# Substitutions in a minibinder against a DUF4440 domain-containing protein

The starting design was a helical minibinder of 89 residues that could not be placed with confidence on its target, a DUF4440 domain-containing protein from Bacteroidota. All structures and outcomes described here were computed, and none was measured.

Target sequence: MKGIIFLLSFLTVSGIGYAQSKNDQQLEEIRKVIIASNAIYSDLANKGDGSILTRYTDDACLMPPNSAPICGRDNILNFFKGGPKVHSKFVVQHIYGDGNDFVTEESSYELYDLDHNKIDEGKVLVIWKKTAAGWKMHRDMFSSNRTTH

Starting design: MDKFFFLLGDVIENPTEENKKKLAKYIQKNPEFLKLVGRFFQILADYGADKKDVKLFRRLYKEMEKQGVPLTPEFEKFYREFMERFGNQ

The predicted pose of the binder on its target:
Amino acid sequence: MKGIIFLLSFLTVSGIGYAQSKNDQQLEEIRKVIIASNAIYSDLANKGDGSILTRYTDDACLMPPNSAPICGRDNILNFFKGGPKVHSKFVVQHIYGDGNDFVTEESSYELYDLDHNKIDEGKVLVIWKKTAAGWKMHRDMFSSNRTTH
Amino acid sequence: MDKFFFLLGDVIENPTEENKKKLAKYIQKNPEFLKLVGRFFQILADYGADKKDVKLFRRLYKEMEKQGVPLTPEFEKFYREFMERFGNQ
């Protein structure tokens, strides 16, 4: 009268594994978009023509050490125009988020002068925002690892 | 710069034939961006390129050839070295 159904629950396990794999894959793709943006960052900043602003949202804030936040396109552009030209190297350490609206990047950086001498190193925490034009930096905080003494 | 980065981001997140074609056509008209493509893949190589990176570079390289992008000898050499190093995964 009652049949015992031996249904393998492979689909349940596969479904869970599929959902985890898809989220990880989405974040890894966004990591590569962030890598691409980081690769050209100092080149854009060094041009001094406003092209660096293409990597920021319109209402972004840059948060350098020993400074109040620098917010908005004109203020961010003036920060880069007022600073020395450098070559930056970034290494993405961690990516966090849902991958839809916001992603947080945790990275290390090194800065070199134009003669290739290392002049700084530190860490970066960036909130990225998905816009109609792609992923852009919304809040960009960095801090040197070097002592001030 | 917005247009280049939008198109590159599209190719990374959604590597359809149409998106690769759009990026390749843009680089054909704006050849200065070829160097930025090279820098992107160089950084992926530094991290250790995976199977998806290899497939993406191979497909994009072919599309750039098809669209008549003026591939520099330096870029072509980098492509061959990348494929020698990662292409048999």

Each candidate carried one substitution and was compared with the running best from which it was made, initially the starting design.

## D2W

With D2W, in the binder's first helix, the candidate ranked lower than the starting design. A small acidic side chain gave way to a large aromatic one. Neither version had a reliable pose, so no contact could account for the loss, and D2 was kept.

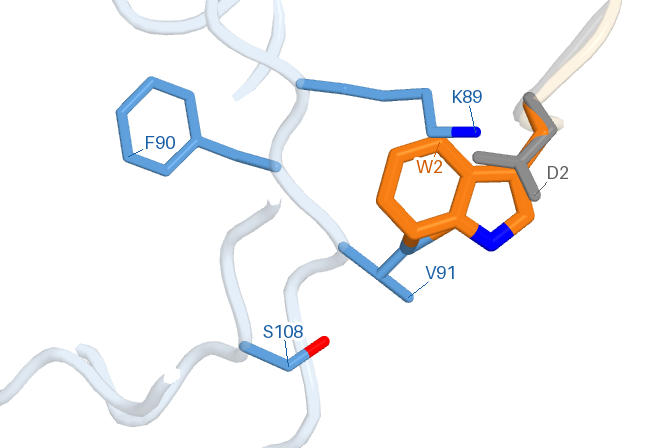
D2W with the old binder laid onto the new pose, showing the old side chain in gray, the new one in orange and target K89, F90, V91 and S108 in blue. Only one of the repeated predictions is pictured each time, with dashes for its possible hydrogen bonds; the discussion ignores those that don't recur across predictions.

## I12R

The modelled interface deteriorated with I12R, also in the first helix. The substitution put a long, positively charged side chain in place of a branched hydrophobic one. The binder's placement remained uncertain, and the candidate was set aside.

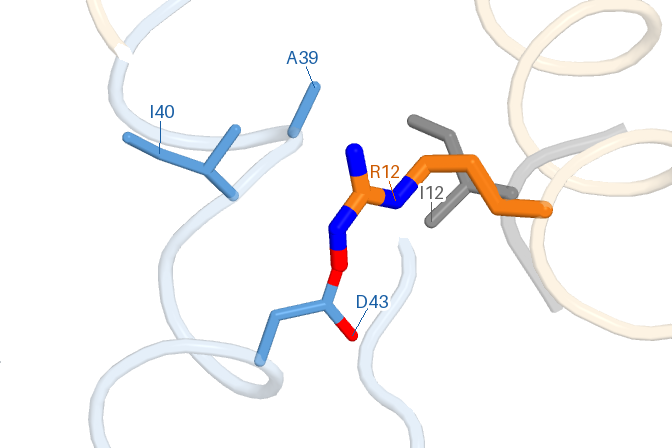
I12R with target A39, I40 and D43, the old binder superimposed on the new pose.

## E13D

At the neighbouring position, E13D ranked lower. Aspartate preserved the negative charge but shortened its reach by a methylene group, and it generally suits a helix less well than glutamate. Without a dependable pose, the cause stayed open.

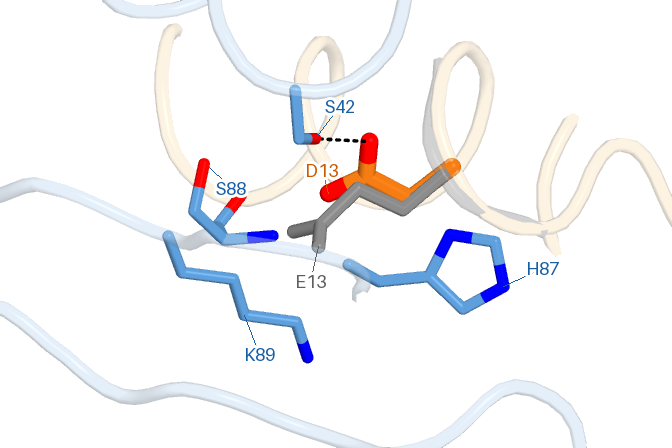
E13D with target S42, H87, S88 and K89, the old binder overlaid on the new pose.

## R39Q

R39Q, in the binder's third helix, ranked below the running best. Glutamine could still form hydrogen bonds but lacked the charge needed for a salt bridge. The complex was too uncertain to identify a partner for either residue, and arginine stayed.

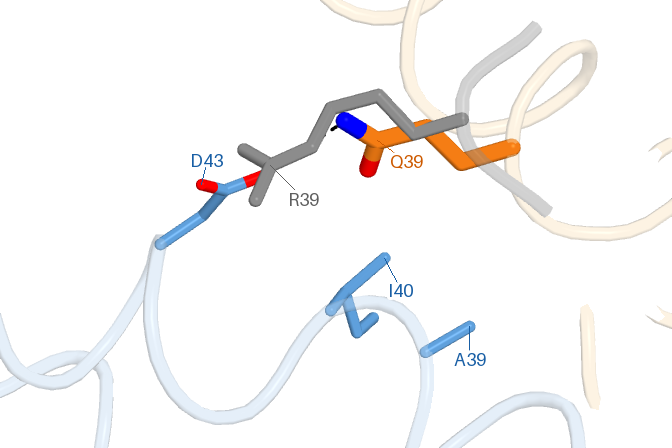
R39Q shown with target A39, I40 and D43.

## I12W

When I12W was introduced into the first helix, the modelled interface deteriorated. Tryptophan kept the position hydrophobic while greatly enlarging it. Like arginine, it failed to match isoleucine and left the binder without a settled orientation.

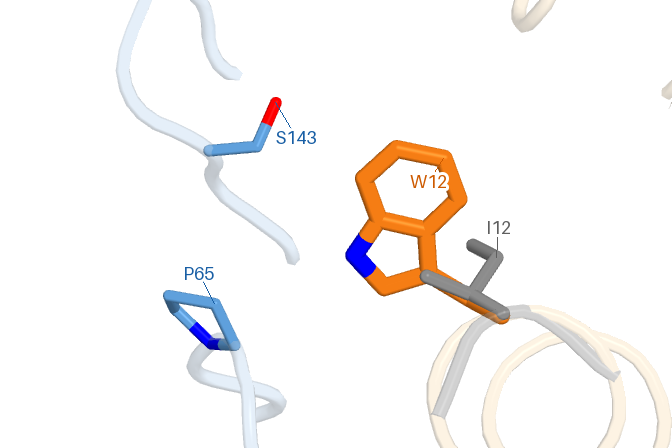
I12W with target P65 and S143, the old binder laid onto the new pose.

## F40E

The F40E candidate ranked lower. It exchanged an aromatic ring in the third helix for a carboxylate, which is costly to bury. Lost hydrophobic packing was a possible cause, although no trustworthy pose was available to support it.

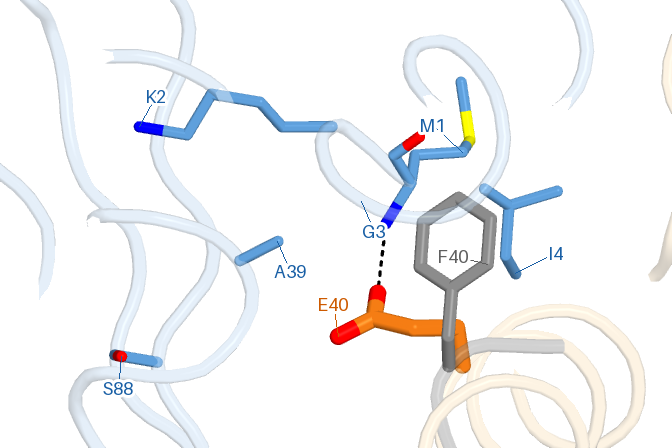
F40E with target M1, K2, G3, I4, A39 and S88, the old binder superimposed on the new pose.

## I43L

I43L left the ranking essentially unchanged. This third-helix substitution moved the branch point of the side chain while conserving its size and hydrophobicity. The pose was still unresolved, and the starting design remained the running best.

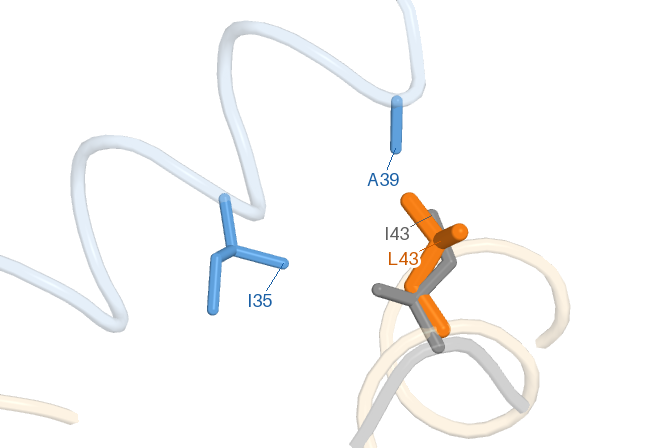
I43L shown with target I35 and A39.

## L44Y

One residue further along that helix, L44Y caused the modelled interface to deteriorate. Tyrosine brought a larger, flatter side chain with a polar tip. There were no reliable contacts to explain the result, and leucine was retained.

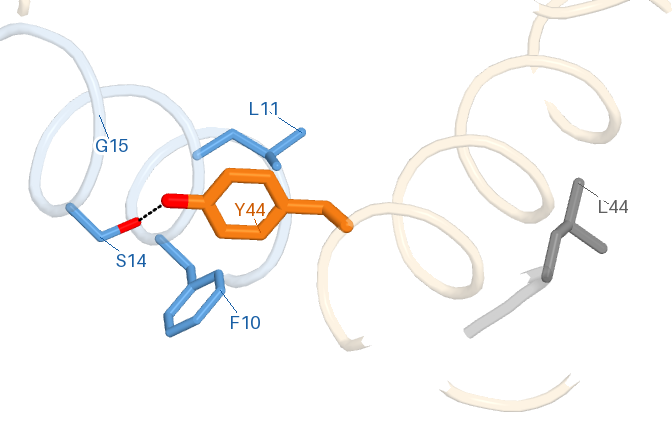
L44Y with target F10, L11, S14 and G15, the old binder overlaid on the new pose.

## K52M

In the binder's fourth helix, K52M ranked lower. Methionine kept a long, flexible chain but removed the positive charge. As neither version docked convincingly, the role of that charge was unclear, and the substitution was dropped.

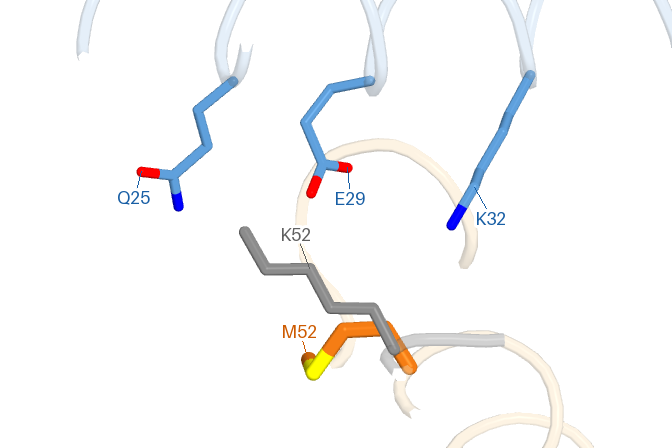
K52M shown with target Q25, E29 and K32.

## E13K

The modelled interface deteriorated with E13K, a charge reversal in the first helix. Lysine is well tolerated in helices, so helix preference alone seemed unlikely to explain the losses with both aspartate and lysine. The binder's position on the target was again ill defined.

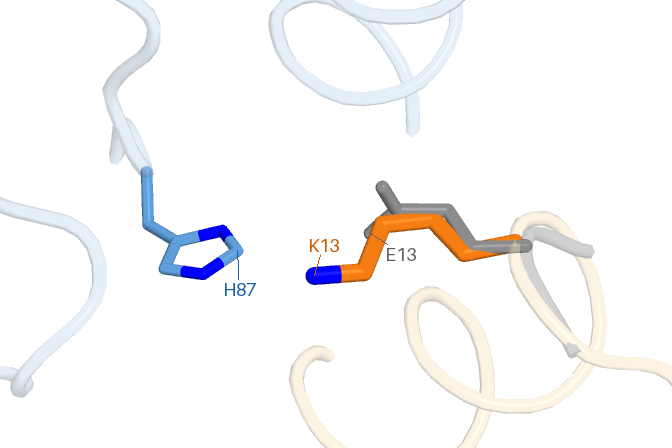
E13K with target H87, the old binder laid onto the new pose.

## E13R

E13R ranked lower than the starting design, which stayed the running best. A shorter acid and both basic replacements had now fared worse than glutamate. This suggested that charge and reach mattered together, though no dependable pose backed the inference.

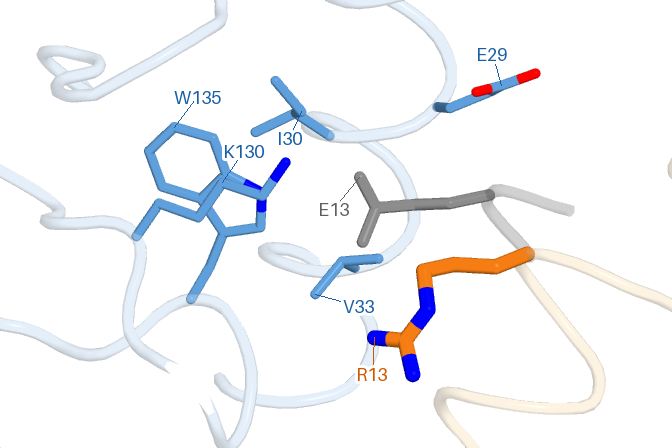
E13R shown with target E29, I30, V33, K130 and W135.

## L36Y

With L36Y, in the third helix, the modelled interface improved greatly. The leucine version had lacked a reliable placement, whereas this candidate adopted a defined pose in which binder Y36 lay against target I40 and D43 and formed a hydrogen bond to the latter.

Tyrosine plausibly suited this mixed patch because its ring could cover the hydrophobic isoleucine while its hydroxyl engaged the adjacent carboxylate, something leucine cannot do. The L36Y candidate became the running best.

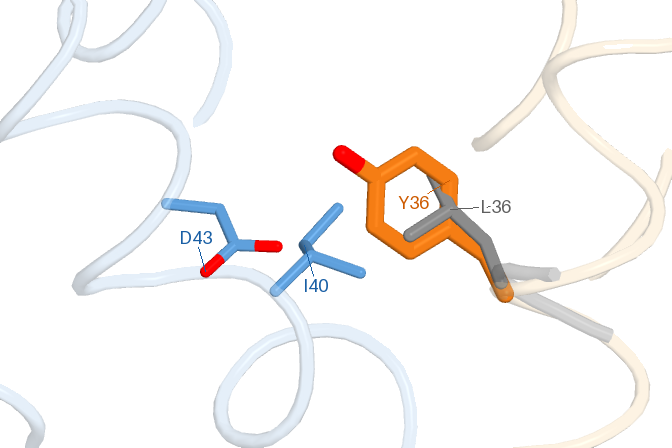
L36Y shown with target I40 and D43.

## M1D

Made on the L36Y background, M1D ranked lower. At the binder's N-terminus, M1 had rested against target I40 and L44, but aspartate made no persistent contact with the target. Packing between binder I43 and target A39 also disappeared. A short, charged side chain was probably a poor match for this hydrophobic patch, and methionine was kept.

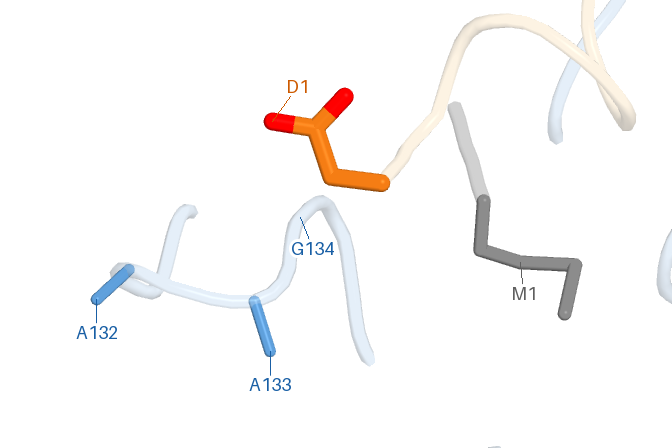
M1D with target A132, A133 and G134, the old binder superimposed on the new pose.

## F5M

F5M ranked higher than the running best. In the first helix, binder F5 had packed against target V33, A36, S37 and R55. Methionine retained target A36, S37 and R55, but exchanged the contact with V33 for one with I40.

A flexible, unbranched side chain may have followed the surface of the target helix more closely than a rigid ring. It also reached the same isoleucine that binder M1 and Y36 contacted, perhaps consolidating a hydrophobic cluster. L36Y+F5M was carried forward.

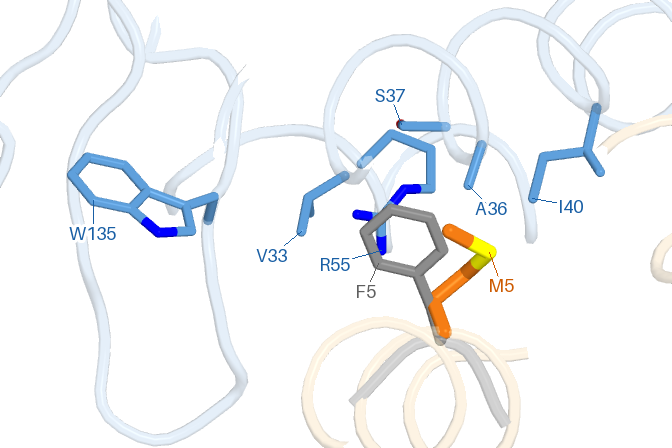
F5M shown with target V33, A36, S37, I40, R55 and W135.

## I12V

The modelled interface deteriorated sharply with I12V. From the first helix, binder I12 had contacted target E29, K32 and V33, whereas valine, one carbon smaller, reached only K32 and V33. So large a penalty for so small a change suggested a need for a close fit, consistent with the earlier losses from the larger arginine and tryptophan. Isoleucine was retained.

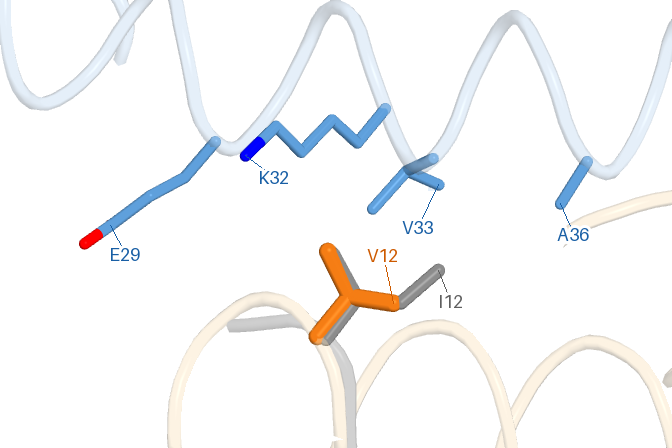
I12V shown with target E29, K32, V33 and A36.

## I43A

The I43A candidate ranked higher. In the third helix, binder I43 had packed against target I35 and A39, which alanine only grazed. Elsewhere, binder R39 gained packing against target I40, and binder L44 against target I35. Polar interactions were lost, however: the salt bridge from binder E13 to target K130, and the hydrogen bonds from binder Y36 to target D43 and from binder R39 to the backbone of target A39.

One reading is that removing bulk let the helix settle so that neighbouring residues packed better, outweighing those losses. This would also fit the neutral result with leucine, which is as large as isoleucine, although that was obtained on the starting background. L36Y+F5M+I43A became the running best.

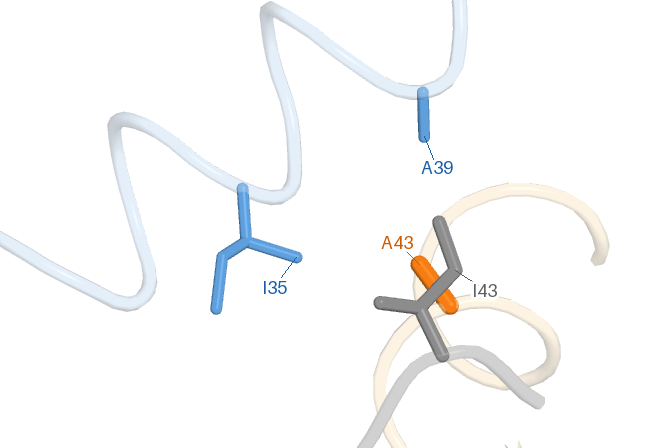
I43A shown with target I35 and A39.

## N14D

N14D made no appreciable difference to the ranking. In the loop after the binder's first helix, neither asparagine nor aspartate kept in steady touch with the target, so the added charge presumably had little to act on. The substitution was not adopted.

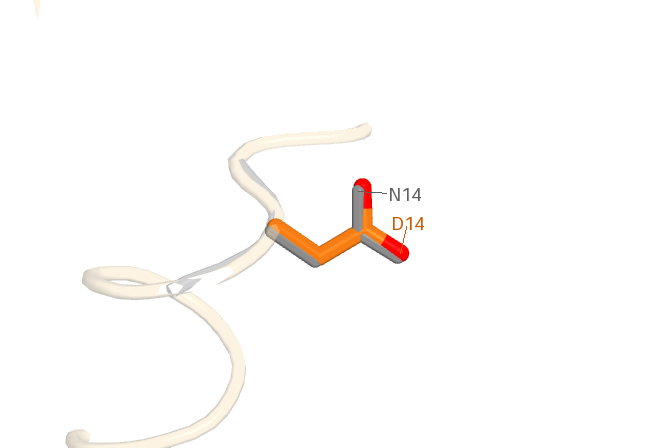
N14D, with no target residue near enough to be drawn.

## R39K

The R39K candidate ranked about level with the running best. Binder R39, in the third helix, had lain against target A39 and I40 and formed a salt bridge with target D43. Lysine kept the bridge and packed against target I40 and D43, while binder Y36 lost its own packing with D43.

Together with the lower rank of the uncharged glutamine on the starting background, this suggested that positive charge mattered more than the group carrying it. Arginine was retained.

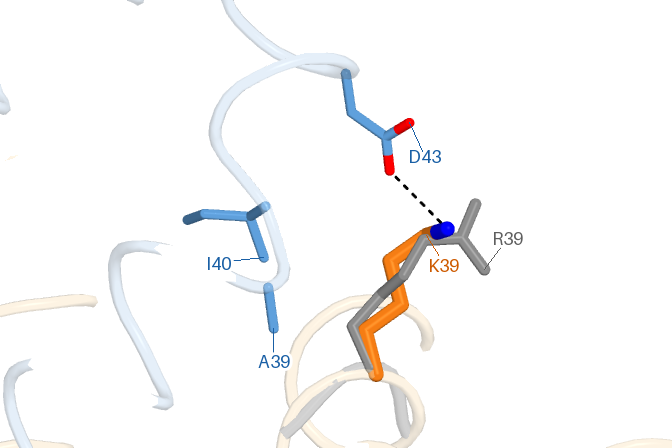
R39K shown with target A39, I40 and D43.

## L36Y+F5M+I43A

The best design overall combined L36Y+F5M+I43A. It ranked far higher than the starting design, and its interface was predicted with confidence.

Final design: MDKFMFLLGDVIENPTEENKKKLAKYIQKNPEFLKYVGRFFQALADYGADKKDVKLFRRLYKEMEKQGVPLTPEFEKFYREFMERFGNQ

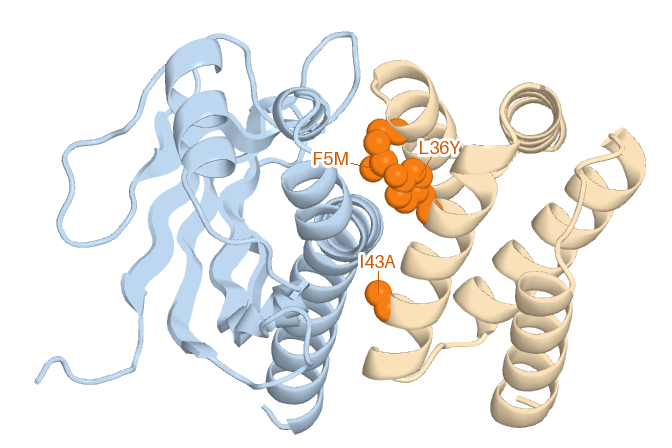
The whole final complex, with the target in pale blue, the binder in pale orange and the side chains introduced by L36Y+F5M+I43A as orange spheres.

The binder's first and third helices lay along the helical stretch of the target from K32 to L44. At one end, binder M1, M5, Y36 and R39 gathered around target I40, and binder D2 formed salt bridges with target R55 and K136. Binder F6 touched the target loop at A133.

Towards the other end, binder I12 and E13 met target V33, binder F40 covered target K32 and A36, and binder L44 contacted target K32 and I35. Binder Y47 packed against target I35 and V91 and hydrogen-bonded to the backbone of target V92, while binder D50 and D53 both paired with target K32. In hindsight, these contacts offered plausible reasons for the losses with D2W, F40E and L44Y, although those candidates had no reliable poses of their own.

## What the predictions favor against this target

The predictions favor a binder that covers target V33, I35, A36 and I40 with closely fitted nonpolar side chains and complements the charges around them. On this scaffold, that means tyrosine at position 36, which gave the largest gain, flexible methionines at 1 and 5, and isoleucine at 12. Phenylalanine at 40 and leucine at 44 are favored alongside a small residue, alanine, at 43.

For the charged contacts, the predictions favor arginine or lysine at binder position 39, opposite target D43, and an acid at position 2, opposite target R55 and K136. Glutamate was preferred at binder position 13 on the starting background, although its salt bridge was absent from the final model. Binder F6, Y47, D50 and D53 also belong to the modelled interface but were never varied.

The changes to avoid in the binder are charges at the hydrophobic positions 1, 12 and 40, a smaller or much larger residue at 12, an aromatic ring at 44, and loss of the charge at 2 or 39 or, for reasons the contacts do not reveal, at 52. Predicted binding appears to depend more on how well each side chain fits than on its bulk.